# Fitting an antibody to a basic patch on PrtN

Lysines and arginines make an awkward surface to bind: their charged tips need partners or water, while their long stems are greasy. This site on the pyocin activator protein PrtN, from Xanthomonadales, mixes them with glutamines, hydrophobic side chains and a glycine-containing loop. Our binder is an antibody Fv. All structures and binding effects here are computed estimates, awaiting experimental confirmation.

Target: MDQTRESALKARYGELLSLADLAGVLRYPSVQAIQKARLRGALGLPMFQIPGRRGWLATARAVATYLEDLDTKSNRAMATDEFR

Starting Fv: VH: EVKLHQSGAELVNPGASVKISCKAPGYSNTDILIEWVKQRPGHGLEWIGEIYLGDGDTNYNEKFKDKATFTADTSSNTAYMQLSSLTSDDSAVYYCAKNGFAYWGQGTTVTVSS VL: DIELTQSPSSMYASLGERVTITCKASQDIDKFLNWFQQKPGKSPKTLIYHATNLADGVPSRFSGSGSGQDYSLIISSLEFEDMGIYYCLQTFGLPLTFGGGTKLELK

Structure prediction before any mutation:
């Protein structure tokens, strides 16, 4: 896995990213938009809550893995376009 | 904990309207996205649309945009679906669901009389 | 709209058999697929979310697999209480869409 990506996320956000952080990272137009995606079952990123705290969180490692999976999809799409 | 609770069965005349309620458990919580689903006898499931209680935003299946209207009362964590201009095709069981369909209401049967 | 085609539409199986139900999407839906069971007179019950994750309280004999356009629900050893109709649902894109259902009956 790309340890540089995980390290960069940790440097900017710490070990845990909020939905607000993720809205920026994943380019959602608002926190409400990413929250609706999560509540609809359209966000494939593992998230959790800490007891006694409000809000959903993801680990920097989980976010890095999620972004790596997006790179793989992009590579598949380009390979498909190259086939004749 | 109490599951989603829907209003009771409705027997209505063609051309009329009906309003189905869906109450989520707990006190005021706007972080709720309610999905509405239709099931006709002998048919499968159809997604009607959704409403987010946090900002009132809705998404409708185009097939139902002129049939269904979603509203909500955030103080009571209750979502509503109004079905208008009822015909026999609207006779069905209507479900609400939340949390990526992890929780479902018990269903509300609407029967449009002939 | 993203179409989901379930196969078979109905089937008979014996207790203890391995059952596989398939759901094919009209496009890549990236594992944004849920499986539901509906027993007569009851609301649907979620079995699997995000293609492979077992929902809380669902017996371990249920599993999901697949990616891209092709998904499967597997019951490793059929039990009497598994009778009912099974549906897939995609959450990749709006409108959300269900498969046509698979009626599972015991021999």
């Amino acid at each position: 896995m790309d340890q540089t990506r995980e390290s960069a996320l940790k440097a900017r956000y710490g070990e845990l990213l909020s939905l607000a952080d993720l809205a920026g990272v994943l380019r959602y137009p608002s926190v409400q938009a990413i929250q609706k995606a999560r509540l609809r079952g359209a966000l494939g990123l593992p998230m959790f809550q800490i007891p006694g705290r409000r809000g959903w969180l993801a680990t920097a490692r989980a976010v890095a893995t999620y972004l790596e999976d997006l790179d793989t999809k992009s590579n598949r799409a380009m390979a498909t376009d190259e086939f004749r | 904990e109490v599951k989603l609770h829907q209003s009771g069965a409705e027997l209505v005349n063609p051309g009329a309207s009906v309003k189905i309620s869906c109450k989520a458990p707990g006190y005021s919580n706007t972080d709720i996205l309610i999905e509405w689903v239709k099931q006709r006898p002998g048919h499968g499931l159809e997604w009607i649309g959704e409403i987010y209680l946090g900002d009132g935003d809705t998404n409708y299946n185009e097939k139902f945009k002129d049939k269904a209207t979603f509203t909500a009362d955030t103080s009571s964590n209750t979502a509503y679906m109004q079905l208008s201009s009822l015909t026999s095709d609207d006779s069905a069981v209507y479900y609400c669901a939340k949390n990526g369909f992890a929780y479902w209401g018990q269903g509300t049967t609407v029967t449009v009389s002939s | 709209d993203i179409e989901l085609t379930q196969s078979p539409s109905s089937m008979y199986a014996s207790l203890g058999e391995r059952v596989t139900i398939t759901c094919k999407a009209s496009q890549d839906i990236d594992k944004f697929l849920n499986w539901f069971q509906q027993k007569p007179g009851k609301s649907p019950k979620t079995l699997i979310y995000h293609a492979t994750n077992l929902a809380d309280g669902v017996p371990s004999r249920f599993s999901g697999s697949g990616s891209g356009q092709d998904y499967s629900l597997i019951i490793s050893s059929l039990e009497f209480e598994d009778m009912g109709i099974y549906y897939c649902l995609q959450t990749f894109g709006l409108p959300l869409t269900f498969g046509g259902g698979t009626k599972l009956e015991l021999k």

Numbering runs sequentially along each chain. Each mutant is built on, and compared with, the best design so far, the parent sequence.

## 1. Heavy-chain Thr30→Phe

Heavy-chain Thr30, in CDR-H1, makes no steady target contact. Following Thr30→Phe, predicted binding is greatly enhanced, and this mutant becomes the parent sequence. Phe30 packs against target Leu19, Val31 and Gln35, and its backbone hydrogen-bonds to Gln35, which heavy-chain Tyr52 now touches too. The ring probably covers a hydrophobic patch beyond threonine's reach.

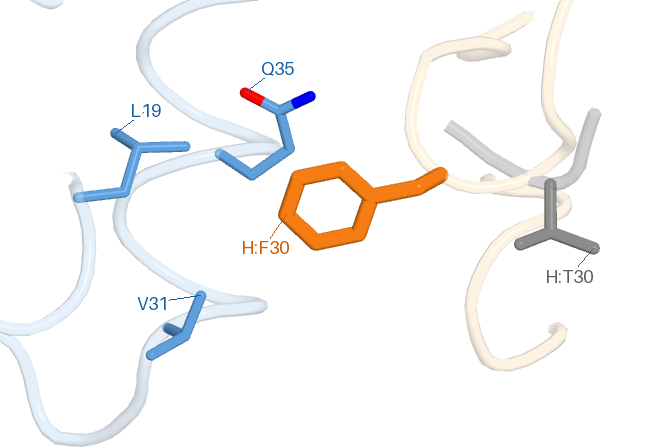
Heavy-chain Thr30→Phe by target Leu19, Val31 and Gln35, the old binder overlaid on the new pose (old side chain gray, new orange, target blue). Throughout, dashed lines are the polar contacts of just the one model drawn; a bond that most other predictions lack is treated as absent in the text.

## 2. Light-chain Thr91→Val

Light-chain Thr91, in CDR-L3, hydrogen-bonds to the backbone of target Gly41. Against the parent sequence, Thr91→Val is predicted to bind more weakly. Valine only grazes target Arg40, Gly41 and Ala42, and heavy-chain Glu50 stops packing on Arg40. Since the shape hardly changes, the missing hydroxyl is the likely cause.

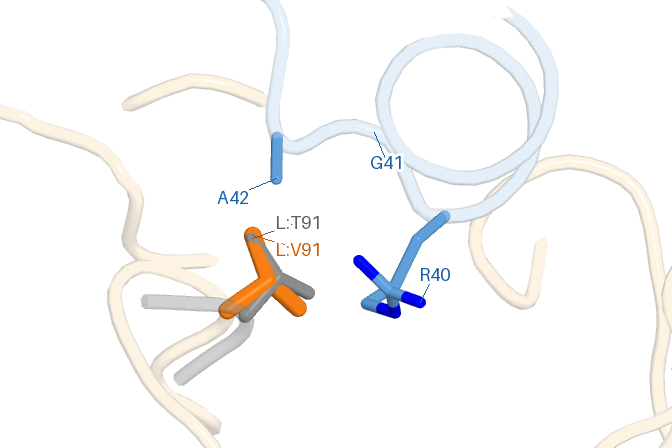
Light-chain Thr91→Val beside target Arg40, Gly41 and Ala42.

## 3. Heavy-chain Asn99→Tyr, light-chain Thr91→Trp

Aromatics replace heavy-chain Asn99, which brushes target Leu39 from CDR-H3, and light-chain Thr91, the partner of target Gly41. The pair is predicted to lower affinity sharply. No reliable pose emerges; crowding is plausible, but either ring could be responsible.

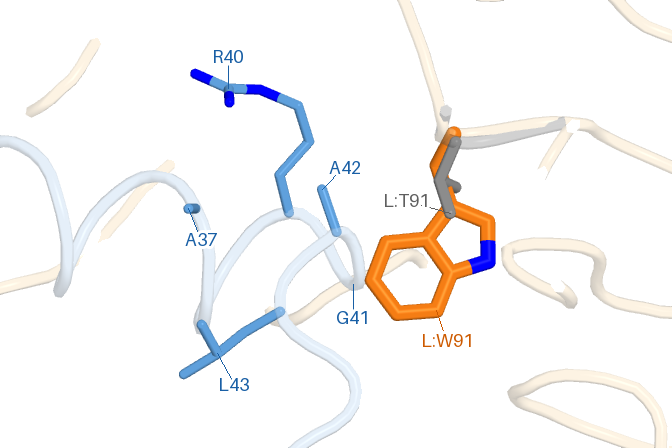
Light-chain Thr91→Trp, overlaid on the earlier pose, near target Ala37 and Arg40 through Leu43.

## 4. Heavy-chain Glu35→Gln

Heavy-chain Glu35, in CDR-H1, has only marginal contact with target Arg40. The modelling suggests Glu35→Gln makes a less potent binder. Glutamine remains just as marginal, yet heavy-chain Phe30 loses its contacts with target Leu19 and Val31 and its hydrogen bond. The charge may help position the Fv even without a salt bridge.

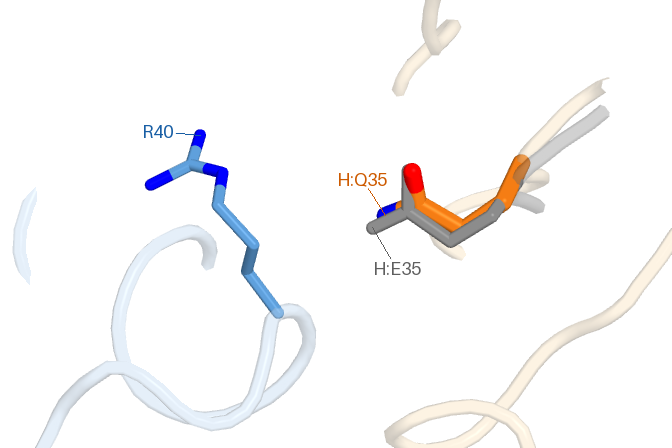
Heavy-chain Glu35→Gln near target Arg40.

## 5. Heavy-chain Phe30→Asn and Asn99→Ser

Heavy-chain Phe30 covers target Leu19, Val31 and Gln35, while heavy-chain Asn99 skims target Leu39. With asparagine and serine in their places, predicted binding is greatly reduced. Ser99 still skims Leu39, but Asn30 finds no lasting contact, and heavy-chain Tyr52 leaves target Gln32. I suspect the lost ring, though the substitutions are not separated.

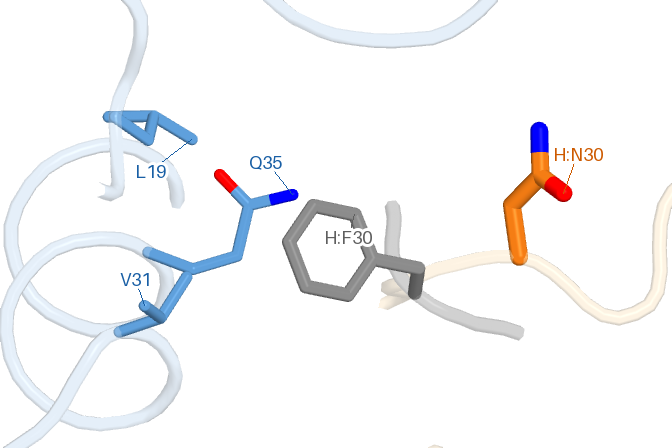
Heavy-chain Phe30→Asn by target Leu19, Val31 and Gln35.

## 6. Heavy-chain Tyr52→Trp, light-chain Asp30→Glu

Heavy-chain Tyr52, in CDR-H2, lies along target Gln32, Gln35, Lys36 and Leu39; light-chain Asp30, in CDR-L1, packs and pairs with target Lys73. Enlarging both gives weaker computed binding than the parent sequence. Trp52 misses Leu39, and Glu30 keeps the salt bridge without the packing. Either may fit less snugly.

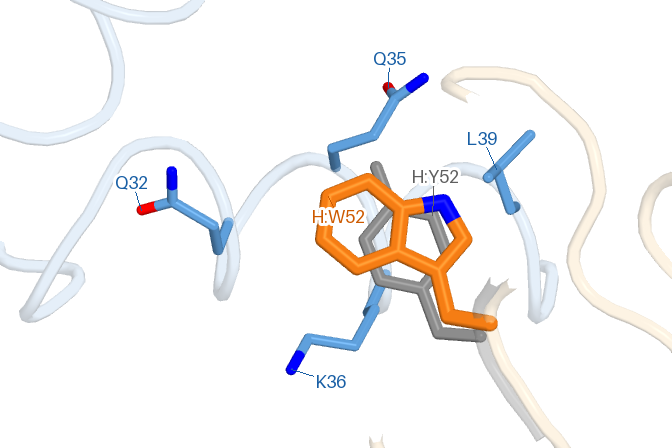
Heavy-chain Tyr52→Trp against target Gln32, Gln35, Lys36 and Leu39.

## 7. Heavy-chain Phe30→Leu, light-chain Thr91→Gly

This mutant alters both the heavy-chain ring on the target's Val31 patch and the light-chain threonine bonded to target Gly41. It is predicted to be strongly affinity-lowering. Leu30 retains only the backbone bond to target Gln35, and Gly91 scarcely reaches target Ala42. Light-chain Phe32 picks up Gly41, apparently too little compensation.

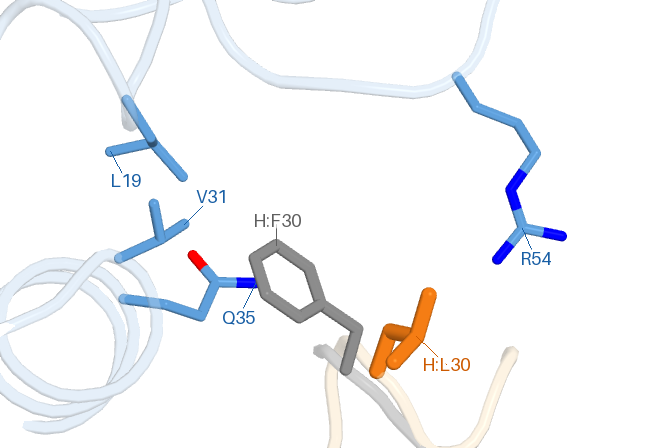
Heavy-chain Phe30→Leu with target Leu19, Val31, Gln35 and Arg54.

## 8. Heavy-chain Phe30→Val and Glu35→Tyr

Valine replaces heavy-chain Phe30 over the hydrophobic patch, and tyrosine replaces heavy-chain Glu35 at the fringe of target Arg40. The expected result is a far less potent binder. Tyr35 packs on Arg40 and hydrogen-bonds to the target backbone at Leu39 and Arg40. However, Val30 holds no steady contact, and heavy-chain Asp31 loses its salt bridge to target Arg38. The losses seem to outweigh the gains.

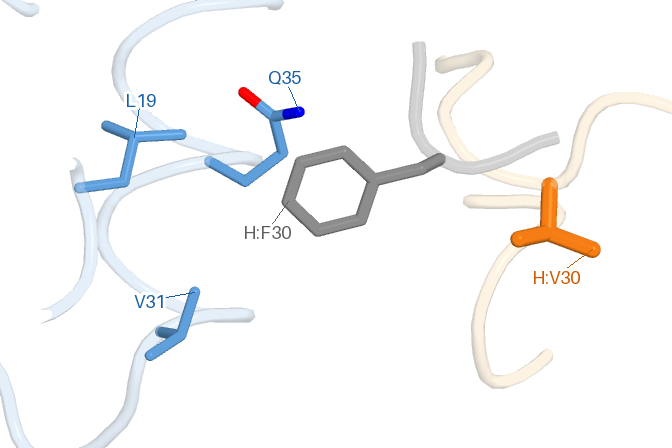
Heavy-chain Phe30→Val by target Leu19, Val31 and Gln35.

## 9. Heavy-chain Phe30→Tyr and Tyr52→Leu

Both heavy-chain rings flanking target Gln35 change here, Phe30 to tyrosine and Tyr52 to leucine. Modelled binding falls steeply. Tyr30 abandons the patch to pack against and hydrogen-bond with target Arg54, perhaps drawn by its hydroxyl, and Leu52 misses target Leu39. Heavy-chain Asp55 trades its salt bridge with target Lys36 for a hydrogen bond to Gln32, one of several changes suggesting a shifted interface.

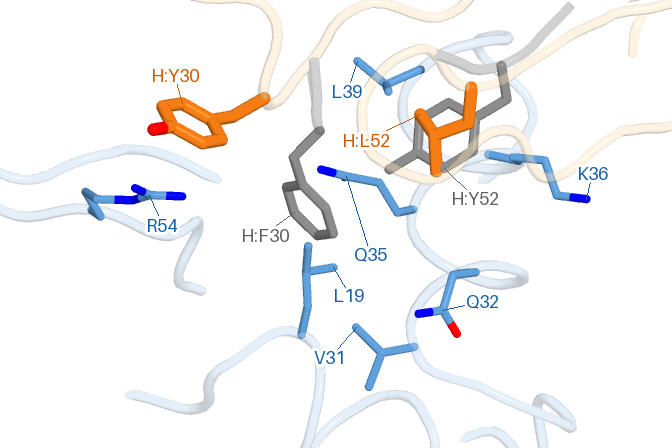
Heavy-chain Phe30→Tyr and Tyr52→Leu amid target Leu19, Val31, Gln32, Gln35, Lys36, Leu39 and Arg54.

## 10. Heavy-chain Tyr52→Leu, light-chain Leu94→Asn

Heavy-chain Tyr52 rests on the target's Gln32–Leu39 helix, and light-chain Leu94, in CDR-L3, on target Arg40. With leucine and asparagine there, predicted binding is much weaker than the parent sequence's. The pose is too uncertain to read, though asparagine should be poorer cover for an arginine stem.

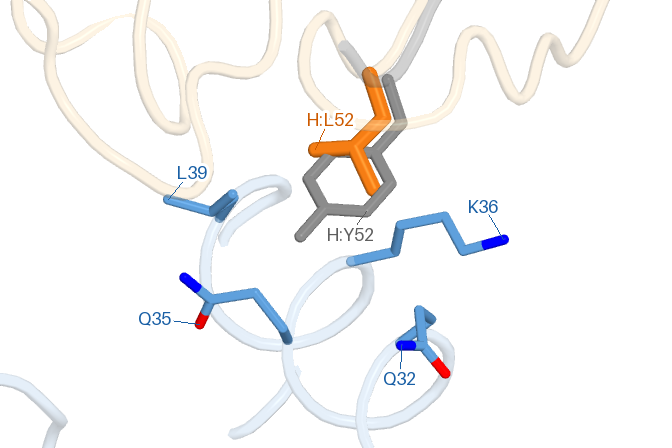
Heavy-chain Tyr52→Leu, overlaid on the earlier pose, with target Gln32, Gln35, Lys36 and Leu39.

## 11. Heavy-chain Asp31→Tyr, light-chain Thr91→Gly

Heavy-chain Asp31, in CDR-H1, hydrogen-bonds to target Gln35 and Trp56 and pairs with Arg38; light-chain Thr91 holds target Gly41. Substituting tyrosine and glycine is computed to lower affinity severely. No dependable pose results, possibly because both chains give up a polar anchor.

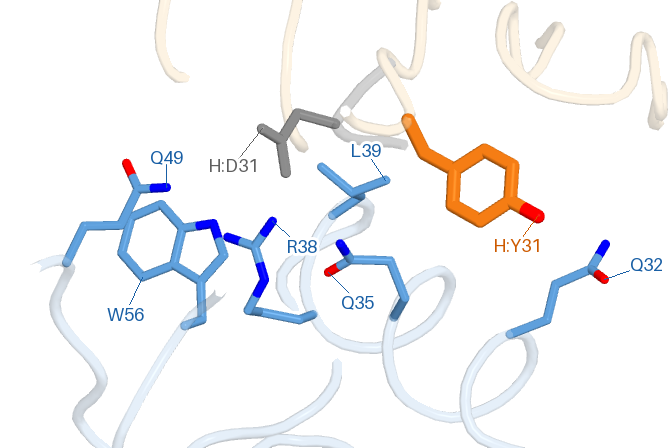
Heavy-chain Asp31→Tyr among target Gln32, Gln35, Arg38, Leu39, Gln49 and Trp56.

## 12. Heavy-chain Asn99→Arg

Heavy-chain Asn99 makes only glancing contact with target Leu39. Asn99→Arg is predicted to leave the binder far less potent. Arginine's contact is equally faint, so the contacts offer no explanation. Added bulk and positive charge near a basic surface are reasonable guesses.

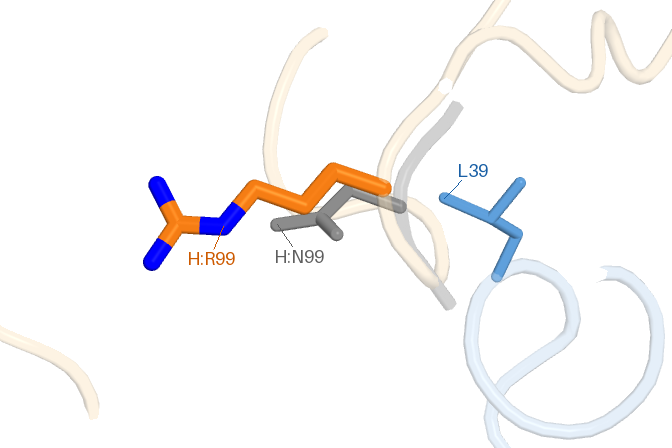
Heavy-chain Asn99→Arg near target Leu39.

## 13. Heavy-chain Phe30→Thr and Asp57→Glu

Heavy-chain Phe30 on the hydrophobic patch reverts to threonine, while Asp57, which pairs with target Lys36 from CDR-H2, lengthens to glutamate. Predicted binding is greatly reduced. Glu57 preserves the salt bridge, but Thr30 again lacks steady contact. Given the first mutant, the reversion probably suffices to explain this.

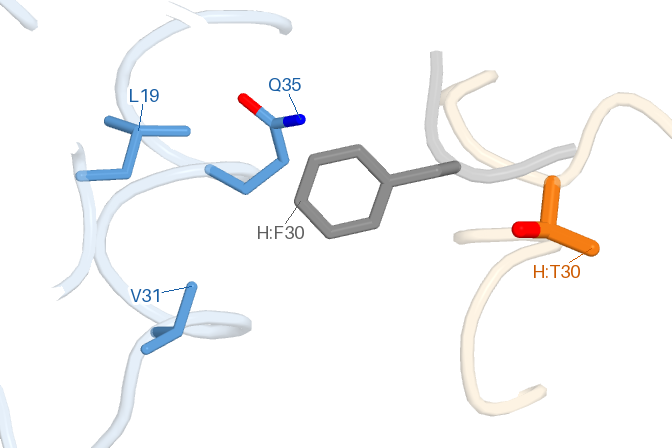
Heavy-chain Phe30→Thr by target Leu19, Val31 and Gln35.

## 14. Heavy-chain Tyr52→Asn, light-chain Leu96→Ile

Asparagine replaces heavy-chain Tyr52 on the target helix, and isoleucine replaces light-chain Leu96, which packs on target Arg40 from CDR-L3. Beside the parent sequence, this mutant is computed to bind far more weakly. It has no trustworthy pose. Losing the ring is the larger chemical change, but isoleucine's branching could also matter.

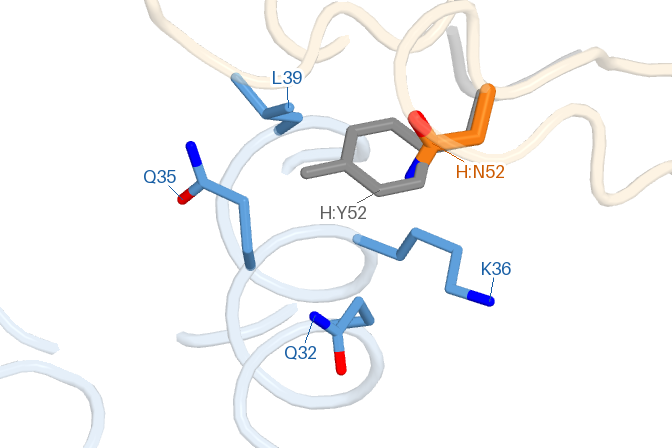
Heavy-chain Tyr52→Asn, overlaid on the earlier pose, with target Gln32, Gln35, Lys36 and Leu39.

## 15. Heavy-chain Glu50→Lys

Heavy-chain Glu50, in CDR-H2, packs against target Arg40 and forms a salt bridge with it. Glu50→Lys is predicted to be strongly affinity-lowering. The complex cannot be placed with confidence, presumably because reversing the charge turns attraction into repulsion.

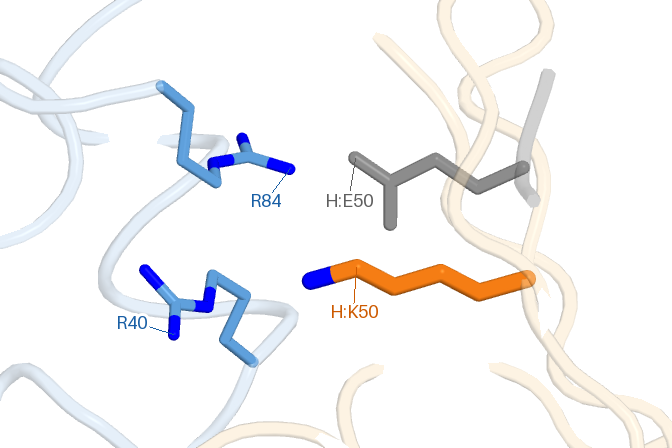
Heavy-chain Glu50→Lys with target Arg40 and Arg84.

## 16. Heavy-chain Tyr52→Phe and Gly100→Ser

Heavy-chain Tyr52 spans target Gln32, Gln35, Lys36 and Leu39, and heavy-chain Gly100, in CDR-H3, bonds backbone to backbone with Leu39. With phenylalanine and serine there, the binder is predicted to be more potent, and it becomes the parent sequence.

Phe52 keeps all of tyrosine's packing, while Ser100 retains the backbone bond and adds a hydrogen bond to the backbone of target Gly41. Light-chain Thr91 now packs on Gly41 too, and heavy-chain Phe30 exchanges target Leu19 for Gln32. The new bond is a tempting explanation, but neither substitution is tested alone.

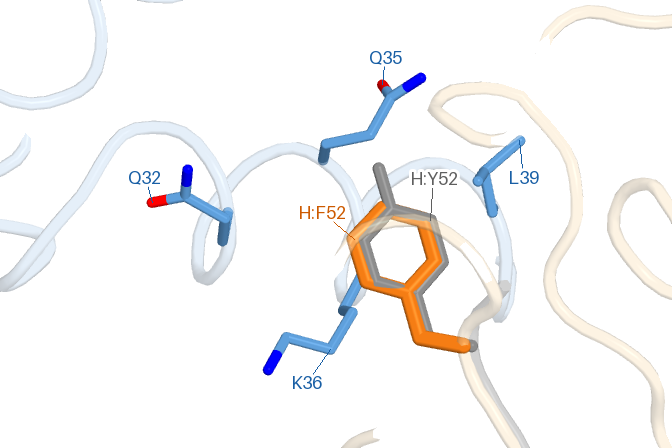
Heavy-chain Tyr52→Phe against target Gln32, Gln35, Lys36 and Leu39.

## 17. Heavy-chain Asn99→Glu, light-chain Lys31→Asn

Heavy-chain Asn99 just reaches target Leu39, and light-chain Lys31, in CDR-L1, has no steady target contact. Following substitution with glutamate and asparagine, predicted binding is reduced. Glu99 gains a salt bridge to target Arg38, and Asn31 stays out of contact. That does not explain the decline, though stripping water from a carboxylate can cost more than pairing repays.

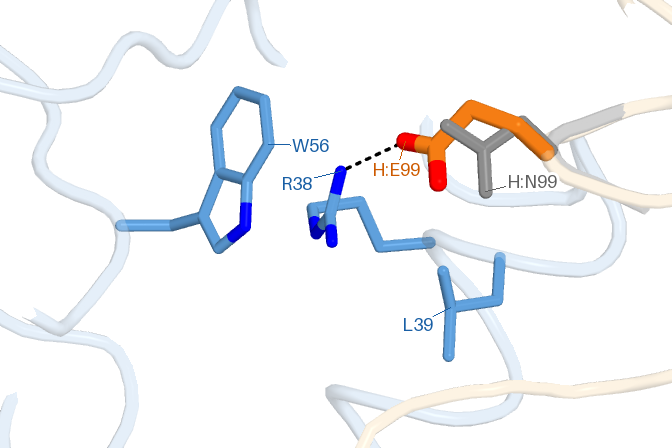
Heavy-chain Asn99→Glu near target Arg38, Leu39 and Trp56.

## What this target wants

The best design is mutant 16, carrying heavy-chain Thr30→Phe, Tyr52→Phe and Gly100→Ser. Its interface is confidently modelled, and it is predicted to bind far better than the starting Fv.

Final Fv: VH: EVKLHQSGAELVNPGASVKISCKAPGYSNFDILIEWVKQRPGHGLEWIGEIFLGDGDTNYNEKFKDKATFTADTSSNTAYMQLSSLTSDDSAVYYCAKNSFAYWGQGTTVTVSS VL: DIELTQSPSSMYASLGERVTITCKASQDIDKFLNWFQQKPGKSPKTLIYHATNLADGVPSRFSGSGSGQDYSLIISSLEFEDMGIYYCLQTFGLPLTFGGGTKLELK

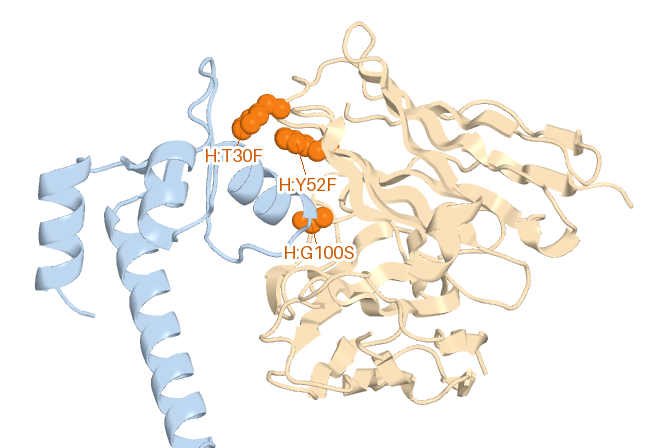
The final complex, target pale blue and binder pale orange, with substituted side chains as orange spheres.

Along the target helix, the predictions favor phenylalanine at heavy-chain position 30, covering Val31 and Gln35, and a six-membered ring at heavy-chain position 52, reaching Leu39. At target Gly41 they favor small hydroxyl side chains: light-chain Thr91 and, less certainly, heavy-chain Ser100.

Target Arg40 appears to want both charge and cover, with heavy-chain Glu50 as its partner, Glu35 nearby, and light-chain Leu94 and Leu96 packed against it. Aspartates meet the other polar groups: heavy-chain Asp31 at target Gln35 and Trp56, heavy-chain Asp55 and Asp57 at Lys36, and light-chain Asp28 and Asp30 at Arg76 and Lys73. Light-chain Phe32 and His50 rest on the target's Ala42–Gly44 loop. Many of these positions are never varied alone, so their preferences remain tentative.

The predictions argue against positive charge at heavy-chain positions 50 and 99, neutralizing heavy-chain Glu35, shrinking either heavy-chain ring, or removing the hydroxyl from light-chain Thr91. An extra salt bridge or hydrogen bond is no guarantee of improvement, especially when existing packing is lost.